Biochemist: The target is a dinitrogenase iron-molybdenum cofactor biosynthesis domain-containing protein.

Target sequence: MKITFASTDGVHINDHFGWCKCFYMYELQDDAFVFVKALDSSQEIIEEVDKLTYKIESLQDTNILCASHIGPRASLMVKGSGIFVLQASSENEPIASLLEKLLTLKNTNPPLWMQRFLHAPSSYNCR

Starting minibinder: QKEKIEKIEKKLKKLKEKYKDDPDFVVEVEYEGYTFANIDYDQYEDDEEVLDLNEYIWSFILSQ

Computed backbone of the complex, before any changes:
């Protein structure tokens, strides 16, 4: 299960999805989270739909998107790609803090929307 | 915190009325004495209000 963050500093969930210049991708494993990669999203695109399409292409393999803000059109497009959206309640929320909460939730009582992401295609016959 | 919970309850009440004849709609999540829907969005993926409420609920729960 992969989680991608819009962040200005790679530490806090503090950036707007539509304006961010970088995404930070993590993966939840059985008992830990691992940094996967930083994704450049700094290309200047004037047309709003083309810009959002470019940013959503950066979310390839993402299950969960976390940002401090996301506009209504962008949110619809991201959700239409099968990505669950979470908005941080504060720009001071650490990425690591949310990852720990998601890891605990995955291992104890995963909600229905999360369970969909836990059945990877390579593990099709696993329960 | 109380204001966000009241907003969730208002939104959920609207959707419960919309889906009042659907026994599968109400999946309950309890938090601090409040009950929220834990909605299987696969069944309701075409309803933007359901998707938005699910995002709002889980953004709130995980921010605590």
């Amino acid at each position: 299960m992969k989680i991608t963050f819009a962040s200005t500093d790679g530490v806090h969930i503090n950036d707007h999805f539509g304006w961010c210049k970088c995404f930070y991708m993590y993966e939840l494993q059985d008992d830990a989270f691992v940094f996967v990669k930083a994704l450049d999203s700094s290309q200047e695109i004037i047309e709003e739909v083309d810009k959002l399409t470019y940013k959503i292409e950066s979310l390839q393999d993402t299950n969960i998107l976390c940002a401090s803000h996301i506009g209504p059109r962008a949110s619809l497009m991201v959700k239409g790609s099968g990505i669950f959206v979470l908005q941080a309640s504060s720009e001071n929320e650490p990425i690591a803090s949310l990852l720990e909460k998601l890891l605990t939730l995955k291992n104890t009582n995963p909600p229905l929307w999360m369970q969909r992401f836990l059945h990877a295609p390579s593990s099709y016959n696993c329960r | 915190q109380k204001e966000k919970i009241e907003k969730i309850e208002k939104k959920l009440k609207k959707l419960k009325e919309k889906y009042k004849d659907d026994p599968d709609f109400v999946v309950e999540v309890e938090y601090e004495g409040y009950t929220f829907a834990n909605i299987d969005y696969d069944q309701y993926e075409d309803d933007e209000e359901v998707l938005d409420l699910n995002e709002y609920i889980w953004s709130f729960i995980l921010s605590q």

Structural biologist: All the structures and binding effects we discuss are computed predictions, not measurements.

Biochemist: Round one gives the binder phenylalanine in place of Tyr41, alanine in place of Asn54, leucine in place of Trp58 and glutamate in place of Leu62. What do the originals touch?

Structural biologist: On the target, Tyr41 meets Trp113 and Arg116; Asn54 meets Phe84; Trp58 meets Phe84, Leu105, Pro111 and Trp113; and Leu62 meets Leu86, Leu98, Lys101 and Leu102. The variant ranks far worse, with no reliable pose. Lost hydrophobic packing is a plausible cause. The starting design remains our reference, the best so far.

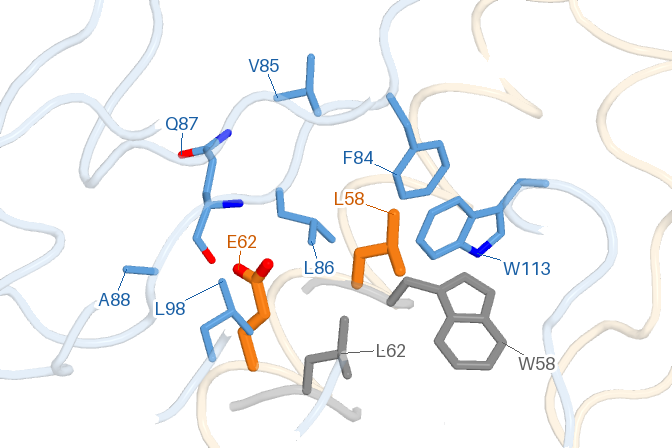
Glutamate in place of Leu62 and leucine in place of Trp58, overlaid on the earlier pose near target Phe84, Leu86 and Trp113, with old side chains gray, new ones orange and the target blue. Only one of the repeated predictions is pictured each time, with dashes for its possible hydrogen bonds; only those that persist from model to model count as bonds in the text.

Biochemist: What about tyrosine in place of both Asn38 and Ser59, with aspartate in place of Gln64?

Structural biologist: Asn38 rests on target Leu112, Ser59 hydrogen-bonds to the target's Gln87 backbone, and Gln64's backbone bonds to target Lys101. Binding is predicted to be far worse. The model cannot place this binder confidently, leaving the cause open.

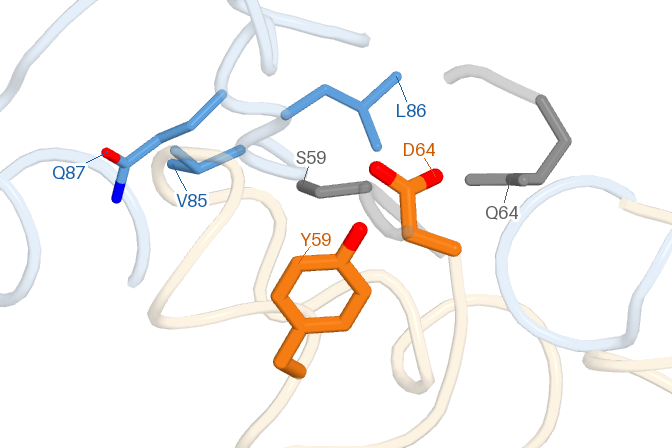
Tyrosine in place of Ser59 and aspartate in place of Gln64, overlaid on the earlier pose near target Val85, Leu86 and Gln87.

Biochemist: And valine in place of Glu55 alone?

Structural biologist: Glu55, on the binder's second helix, touches target Val85 and forms a salt bridge with target Lys79. The mutation is expected to reduce affinity. No dependable pose emerges, but losing the charge pair probably matters.

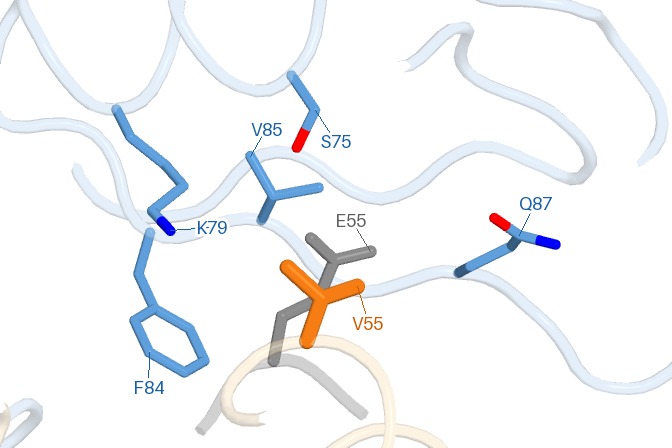
Valine in place of Glu55, beside target Lys79 and Val85.

Biochemist: Round four puts isoleucine in place of Asn54.

Structural biologist: Asn54, on that same helix, lies against target Phe84. This ranks better and becomes the reference. Isoleucine keeps that contact and reaches target Trp113, suggesting that these aromatic rings prefer a nonpolar neighbor.

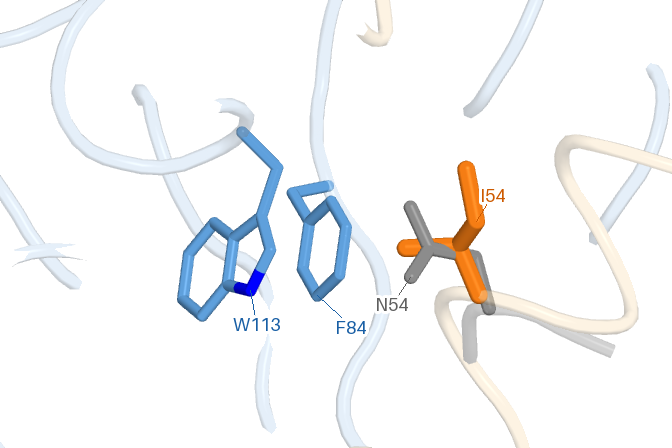
Isoleucine in place of Asn54, with target Phe84 and Trp113.

Biochemist: Next come serine in place of Val26, asparagine in place of Asp40 and glutamine in place of Ser59.

Structural biologist: In the binder's loops, Val26 has no lasting contact and Asp40 grazes target Leu112, while helical Ser59 bonds to target Gln87. The set ranks worse and is dropped. Glutamine still touches Gln87 but loses the backbone hydrogen bond, which may contribute.

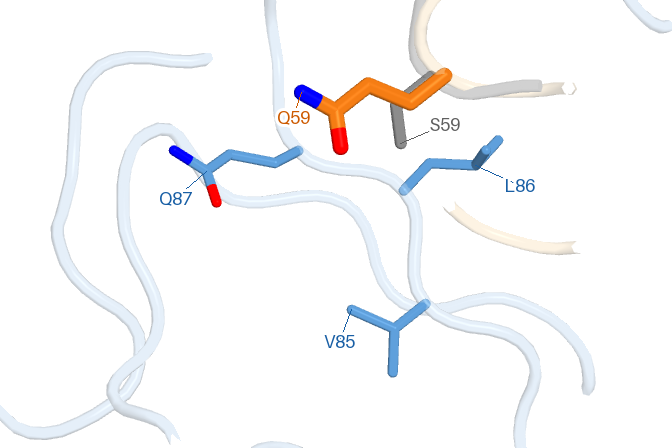
Glutamine in place of Ser59, near target Leu86 and Gln87.

Biochemist: How about glycine in place of Asp40, leucine in place of Tyr41, and tyrosine in place of both Leu51 and Leu62?

Structural biologist: Asp40 skims target Leu112, and Tyr41 covers target Phe84, Trp113 and Arg116. Leu51 leans on target Lys79, and Leu62 on target Leu86 and Leu98. By the model, this variant is far less likely to bind. Without a trustworthy pose, I cannot single out a cause.

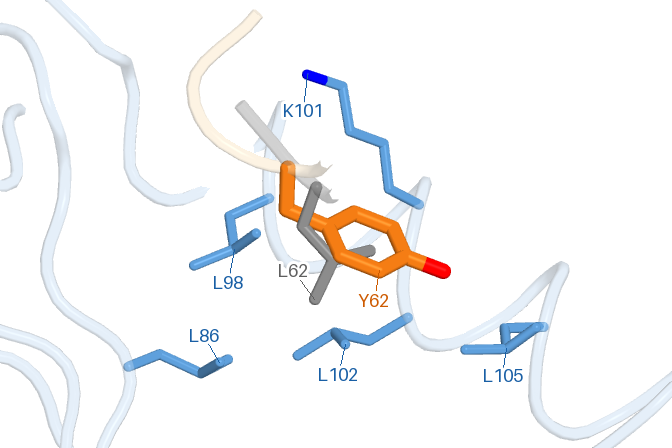
Tyrosine in place of Leu62, among target Leu86, Leu98 and Leu102.

Biochemist: Round seven has threonine in place of Val27, proline in place of Ala37 and lysine in place of Glu45.

Structural biologist: None of the originals, in the strands and a loop, touches the target steadily. The combination is predicted to bind better, and all three are carried forward. Thr27 brushes target Leu112 and binder Asp42 gains packing against target Arg116, though these small changes hardly explain the gain.

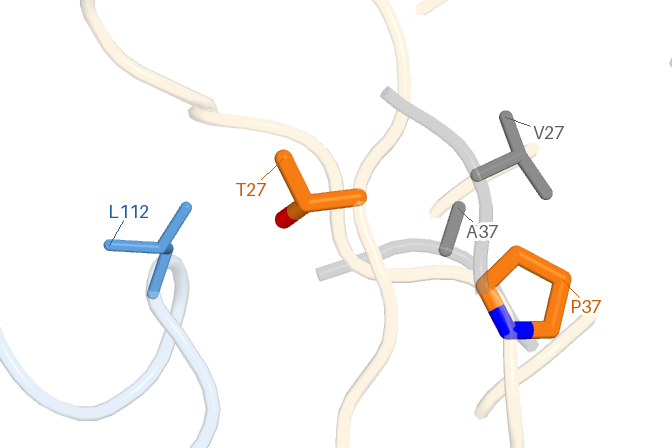
Threonine in place of Val27 and proline in place of Ala37, with target Leu112 and the old binder overlaid on the new pose.

Biochemist: What does glutamate in place of Asp52 do?

Structural biologist: Asp52 forms a salt bridge from the second helix to target Lys79. The mutation is predicted to be tolerated, with no clear gain, so the reference stays. Glutamate only grazes Lys79, suggesting that this bridge is dispensable.

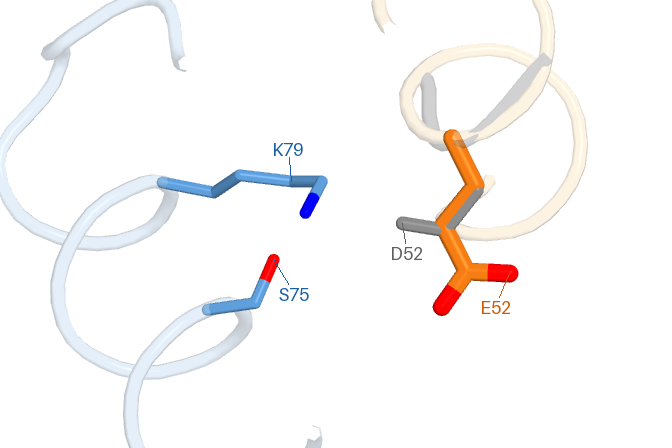
Glutamate in place of Asp52, near target Ser75 and Lys79.

Biochemist: And lysine in place of Glu48?

Structural biologist: Glu48 sits against target Leu76. The variant ranks about the same and is not kept. Lysine makes the same contact, so charge seems unimportant here.

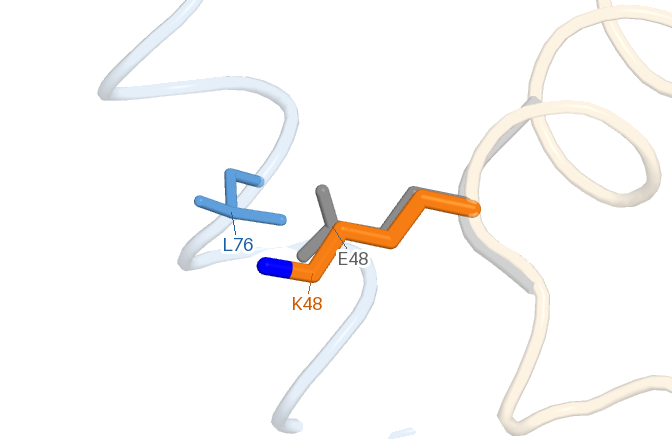
Lysine in place of Glu48, beside target Leu76.

Biochemist: Round ten brings leucine in place of Ile39, asparagine in place of Ser59 and methionine in place of Gln64.

Structural biologist: Ile39 lightly touches target Leu112 and Trp113, Gln64 grazes target Lys101, and Ser59 bonds to target Gln87. The set is predicted to be very damaging. Asparagine keeps the bond and reaches target Leu86, while binder Leu51 loses target Lys79. The contacts do not explain so large a drop.

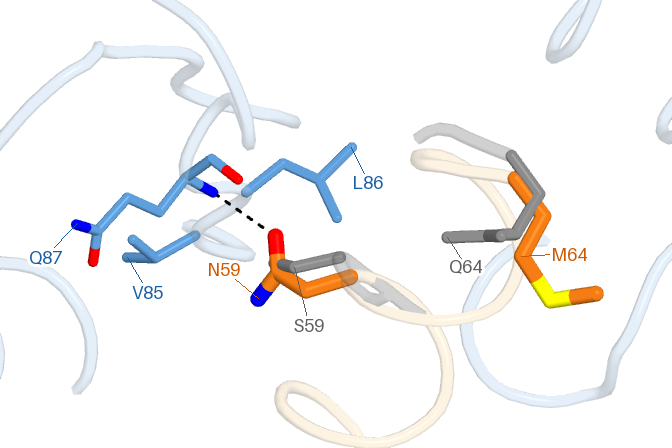
Asparagine in place of Ser59 and methionine in place of Gln64, with target Leu86 and Gln87.

Biochemist: What of glutamine in place of Asp52, methionine in place of Glu55 and phenylalanine in place of Ser59?

Structural biologist: Both acids pair with target Lys79, while Glu55 and Ser59 bond to the target backbone at Val85 and Gln87. This ranks far worse. No convincing pose appears, plausibly because those polar links go together.

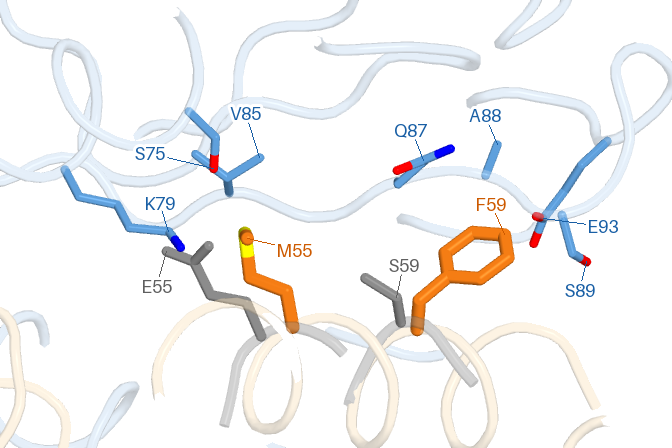
Methionine in place of Glu55 and phenylalanine in place of Ser59, near target Lys79, Val85 and Gln87.

Biochemist: Then phenylalanine in place of Glu48, with valine in place of both Trp58 and Ser59?

Structural biologist: Glu48 meets target Leu76, Trp58 spans the target patch around Phe84 and Trp113, and Ser59 holds target Gln87. Affinity is expected to fall sharply. Phe48 adds target Lys79, but Val58 trades target Leu105 and Pro111 for Leu86, and the bonds to the target's Val85 and Gln87 backbone vanish. Valine may be too small to replace tryptophan, though that mutation is not isolated.

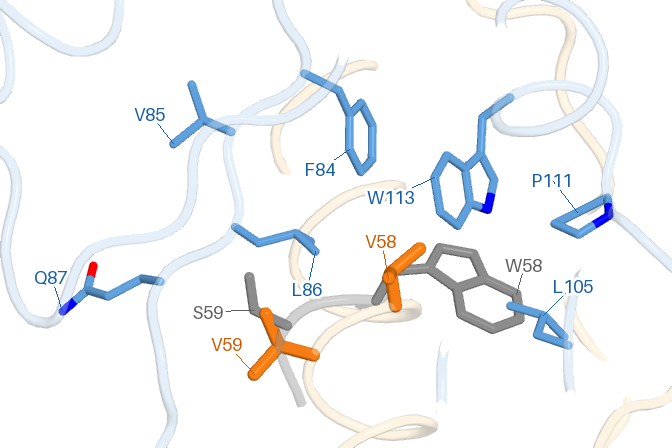
Valine in place of both Trp58 and Ser59, with target Phe84, Gln87 and Trp113.

Biochemist: Round thirteen pairs glutamate in place of Asp52 with phenylalanine in place of Leu62.

Structural biologist: Asp52 pairs with target Lys79, and Leu62 nestles against target Leu86 and Leu98. The variant ranks far worse. Glu52 again loses the bridge, while Phe62 also reaches target Leu102, Leu105 and Trp113. Since the glutamate alone is tolerated, the ring is the likely cause, perhaps fitting poorly despite touching more.

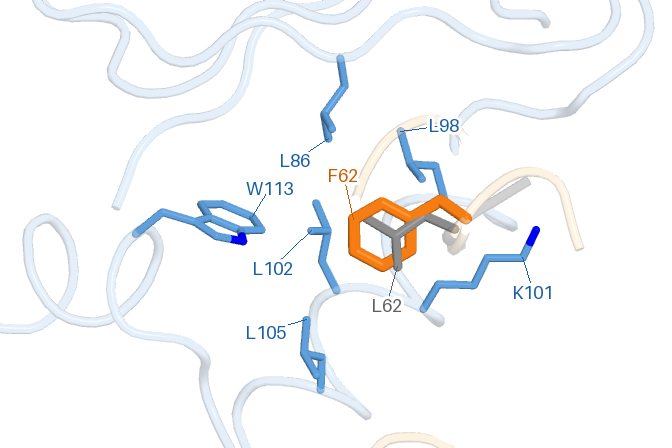
Phenylalanine in place of Leu62, among target Leu86, Leu98, Leu105 and Trp113.

Biochemist: How do serine in place of Gln1 and tyrosine in place of Phe36 fare?

Structural biologist: Neither original, at the chain's start or in the second strand, has a stable target contact. The pair is predicted to be advantageous and joins the reference. The new residues have none either, so the contacts offer no explanation.

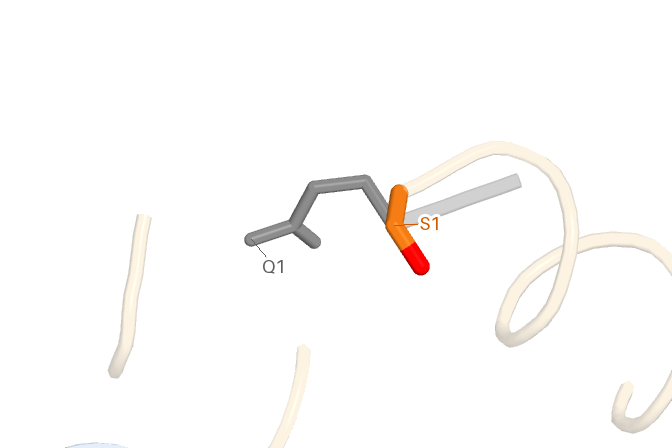
Serine in place of Gln1, with no target residue close enough to draw.

Biochemist: Next are alanine in place of Val26, glycine in place of Val29, phenylalanine in place of Tyr31 and lysine in place of Thr35.

Structural biologist: In the first strand, Val29 touches target Asn109 and Pro111, and Tyr31 touches target Leu105. The others make no steady contact. This is more likely to bind, by the model, and becomes the reference. Phe31 keeps Leu105 and Gly29 loses its contacts, while binder Tyr36 gains target Pro111 and binder Leu62 gains target Leu102. The strands may settle differently, but no single mutation can take credit.

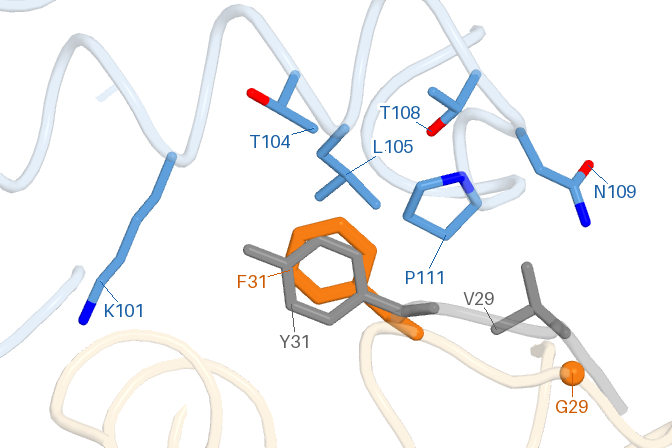
Phenylalanine in place of Tyr31 and glycine in place of Val29, near target Leu105, Asn109 and Pro111.

Biochemist: What about aspartate in place of Glu48 and histidine in place of Leu62?

Structural biologist: Glu48 now just brushes target Leu76, and Leu62 sits among target Leu86, Leu98 and Leu102. The variant is predicted to bind far worse. Asp48 changes little, while His62 hydrogen-bonds to target Glu93 but loses Leu86 and Leu102. A polar ring probably suits this greasy patch poorly, although aspartate could contribute.

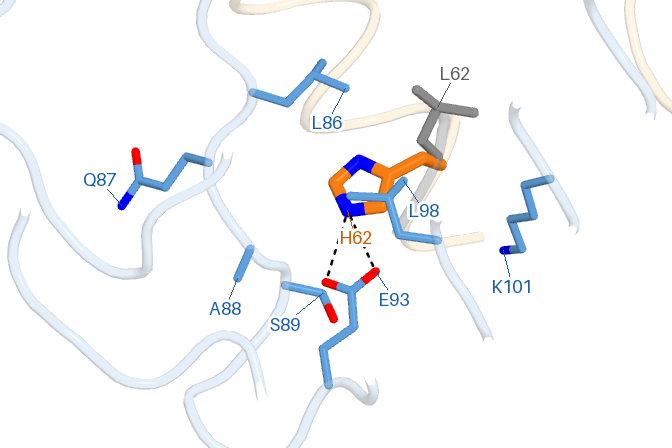
Histidine in place of Leu62, with target Leu86, Glu93 and Leu98.

Biochemist: And tyrosine in place of Ile39?

Structural biologist: This loop residue skims target Leu112 and Trp113. The mutation ranks worse. Tyrosine grazes only Leu112, and the backbone bond to target Lys101 moves from binder Leu62 to Gln64, hinting that the larger ring disturbs the binder's seating.

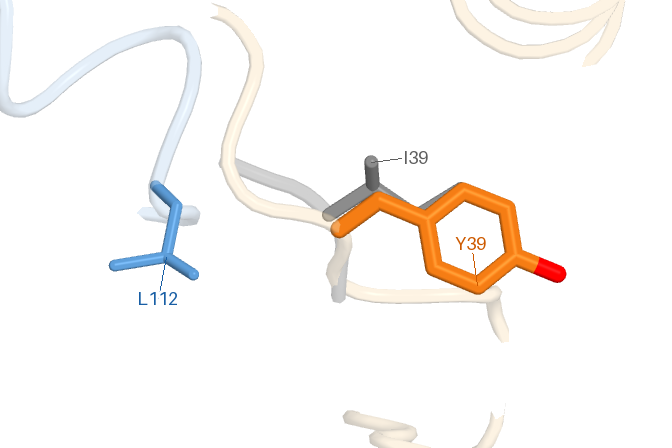
Tyrosine in place of Ile39, beside target Leu112.

Biochemist: Round eighteen has glycine in place of Tyr36, arginine in place of Ile54 and methionine in place of Gln64.

Structural biologist: Tyr36 rests on target Pro111, Ile54 rests on target Phe84 and Trp113, and Gln64 brushes target Lys101. These mutations are expected to reduce affinity greatly. The pose shifts, with Met64 reaching target Leu86 and Leu98 while the strands lose target Leu105, Pro111 and Leu112. Arg54 lies near target Arg116, so repulsion may play a part.

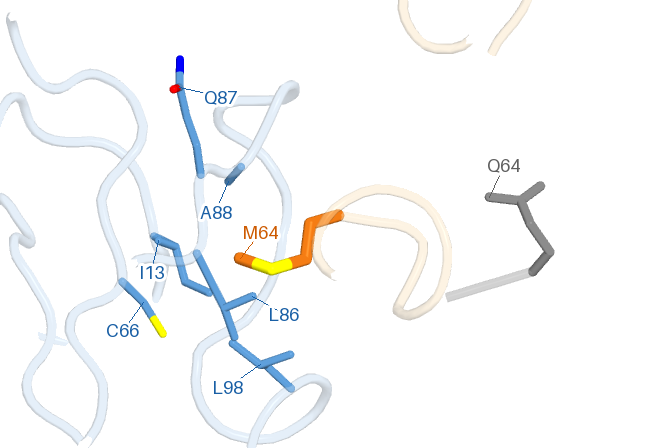
Methionine in place of Gln64, near target Leu86, Gln87 and Leu98, with the old binder overlaid on the new pose.

Biochemist: What happens with alanine in place of Ile54 and leucine in place of Trp58?

Structural biologist: Both originals press against target Phe84 and Trp113, with Trp58 also reaching target Leu105 and Pro111. The pair ranks far worse. There is no reliable pose, and the smaller side chains presumably leave that surface poorly covered.

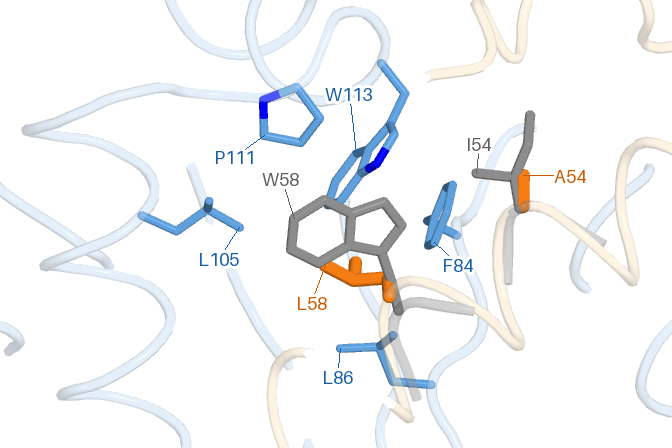
Leucine in place of Trp58 and alanine in place of Ile54, with target Phe84, Pro111 and Trp113.

Biochemist: Which design comes out best overall?

Structural biologist: The reference from round fifteen, which also carries the mutations of rounds four, seven and fourteen. It ranks far better than the start, with a confidently predicted interface.

Final sequence: SKEKIEKIEKKLKKLKEKYKDDPDFATEGEFEGYKYPNIDYDQYKDDEEVLDLIEYIWSFILSQ

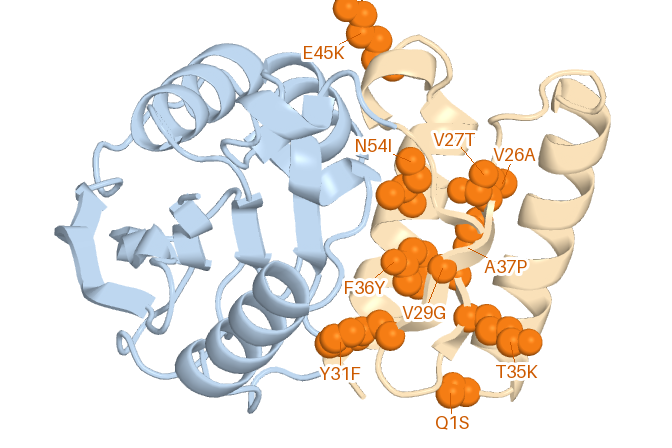
The final complex, with the target pale blue, the binder pale orange and side chains that differ from the start as orange spheres.

Biochemist: So what does this target want from a binder?

Structural biologist: The predictions favor a helix with a well-fitted hydrophobic face. That means binder Ile54 and Trp58 against target Phe84 and Trp113, and binder Leu62 among target Leu86, Leu98 and Leu102. Of the gains, only isoleucine at 54 is isolated.

They also favor polar anchors alongside: binder Glu55 for target Lys79 and the Val85 backbone, and small Ser59 for the target's Gln87 backbone. Around these, binder Phe31, Tyr36 and Tyr41 supply aromatic packing, Asn38 bonds to the target's Leu112 backbone, and Asp42 pairs with target Arg116. Binder positions 48 and 52 allow some variation.

They disfavor valine at binder position 55, tyrosine at 39 and phenylalanine at 62. Every variant that shrinks Trp58, replaces Ser59, or puts a polar residue at 62 or arginine at 54 also ranks lower, though always with other mutations present. Extra contacts alone do not ensure better predicted binding.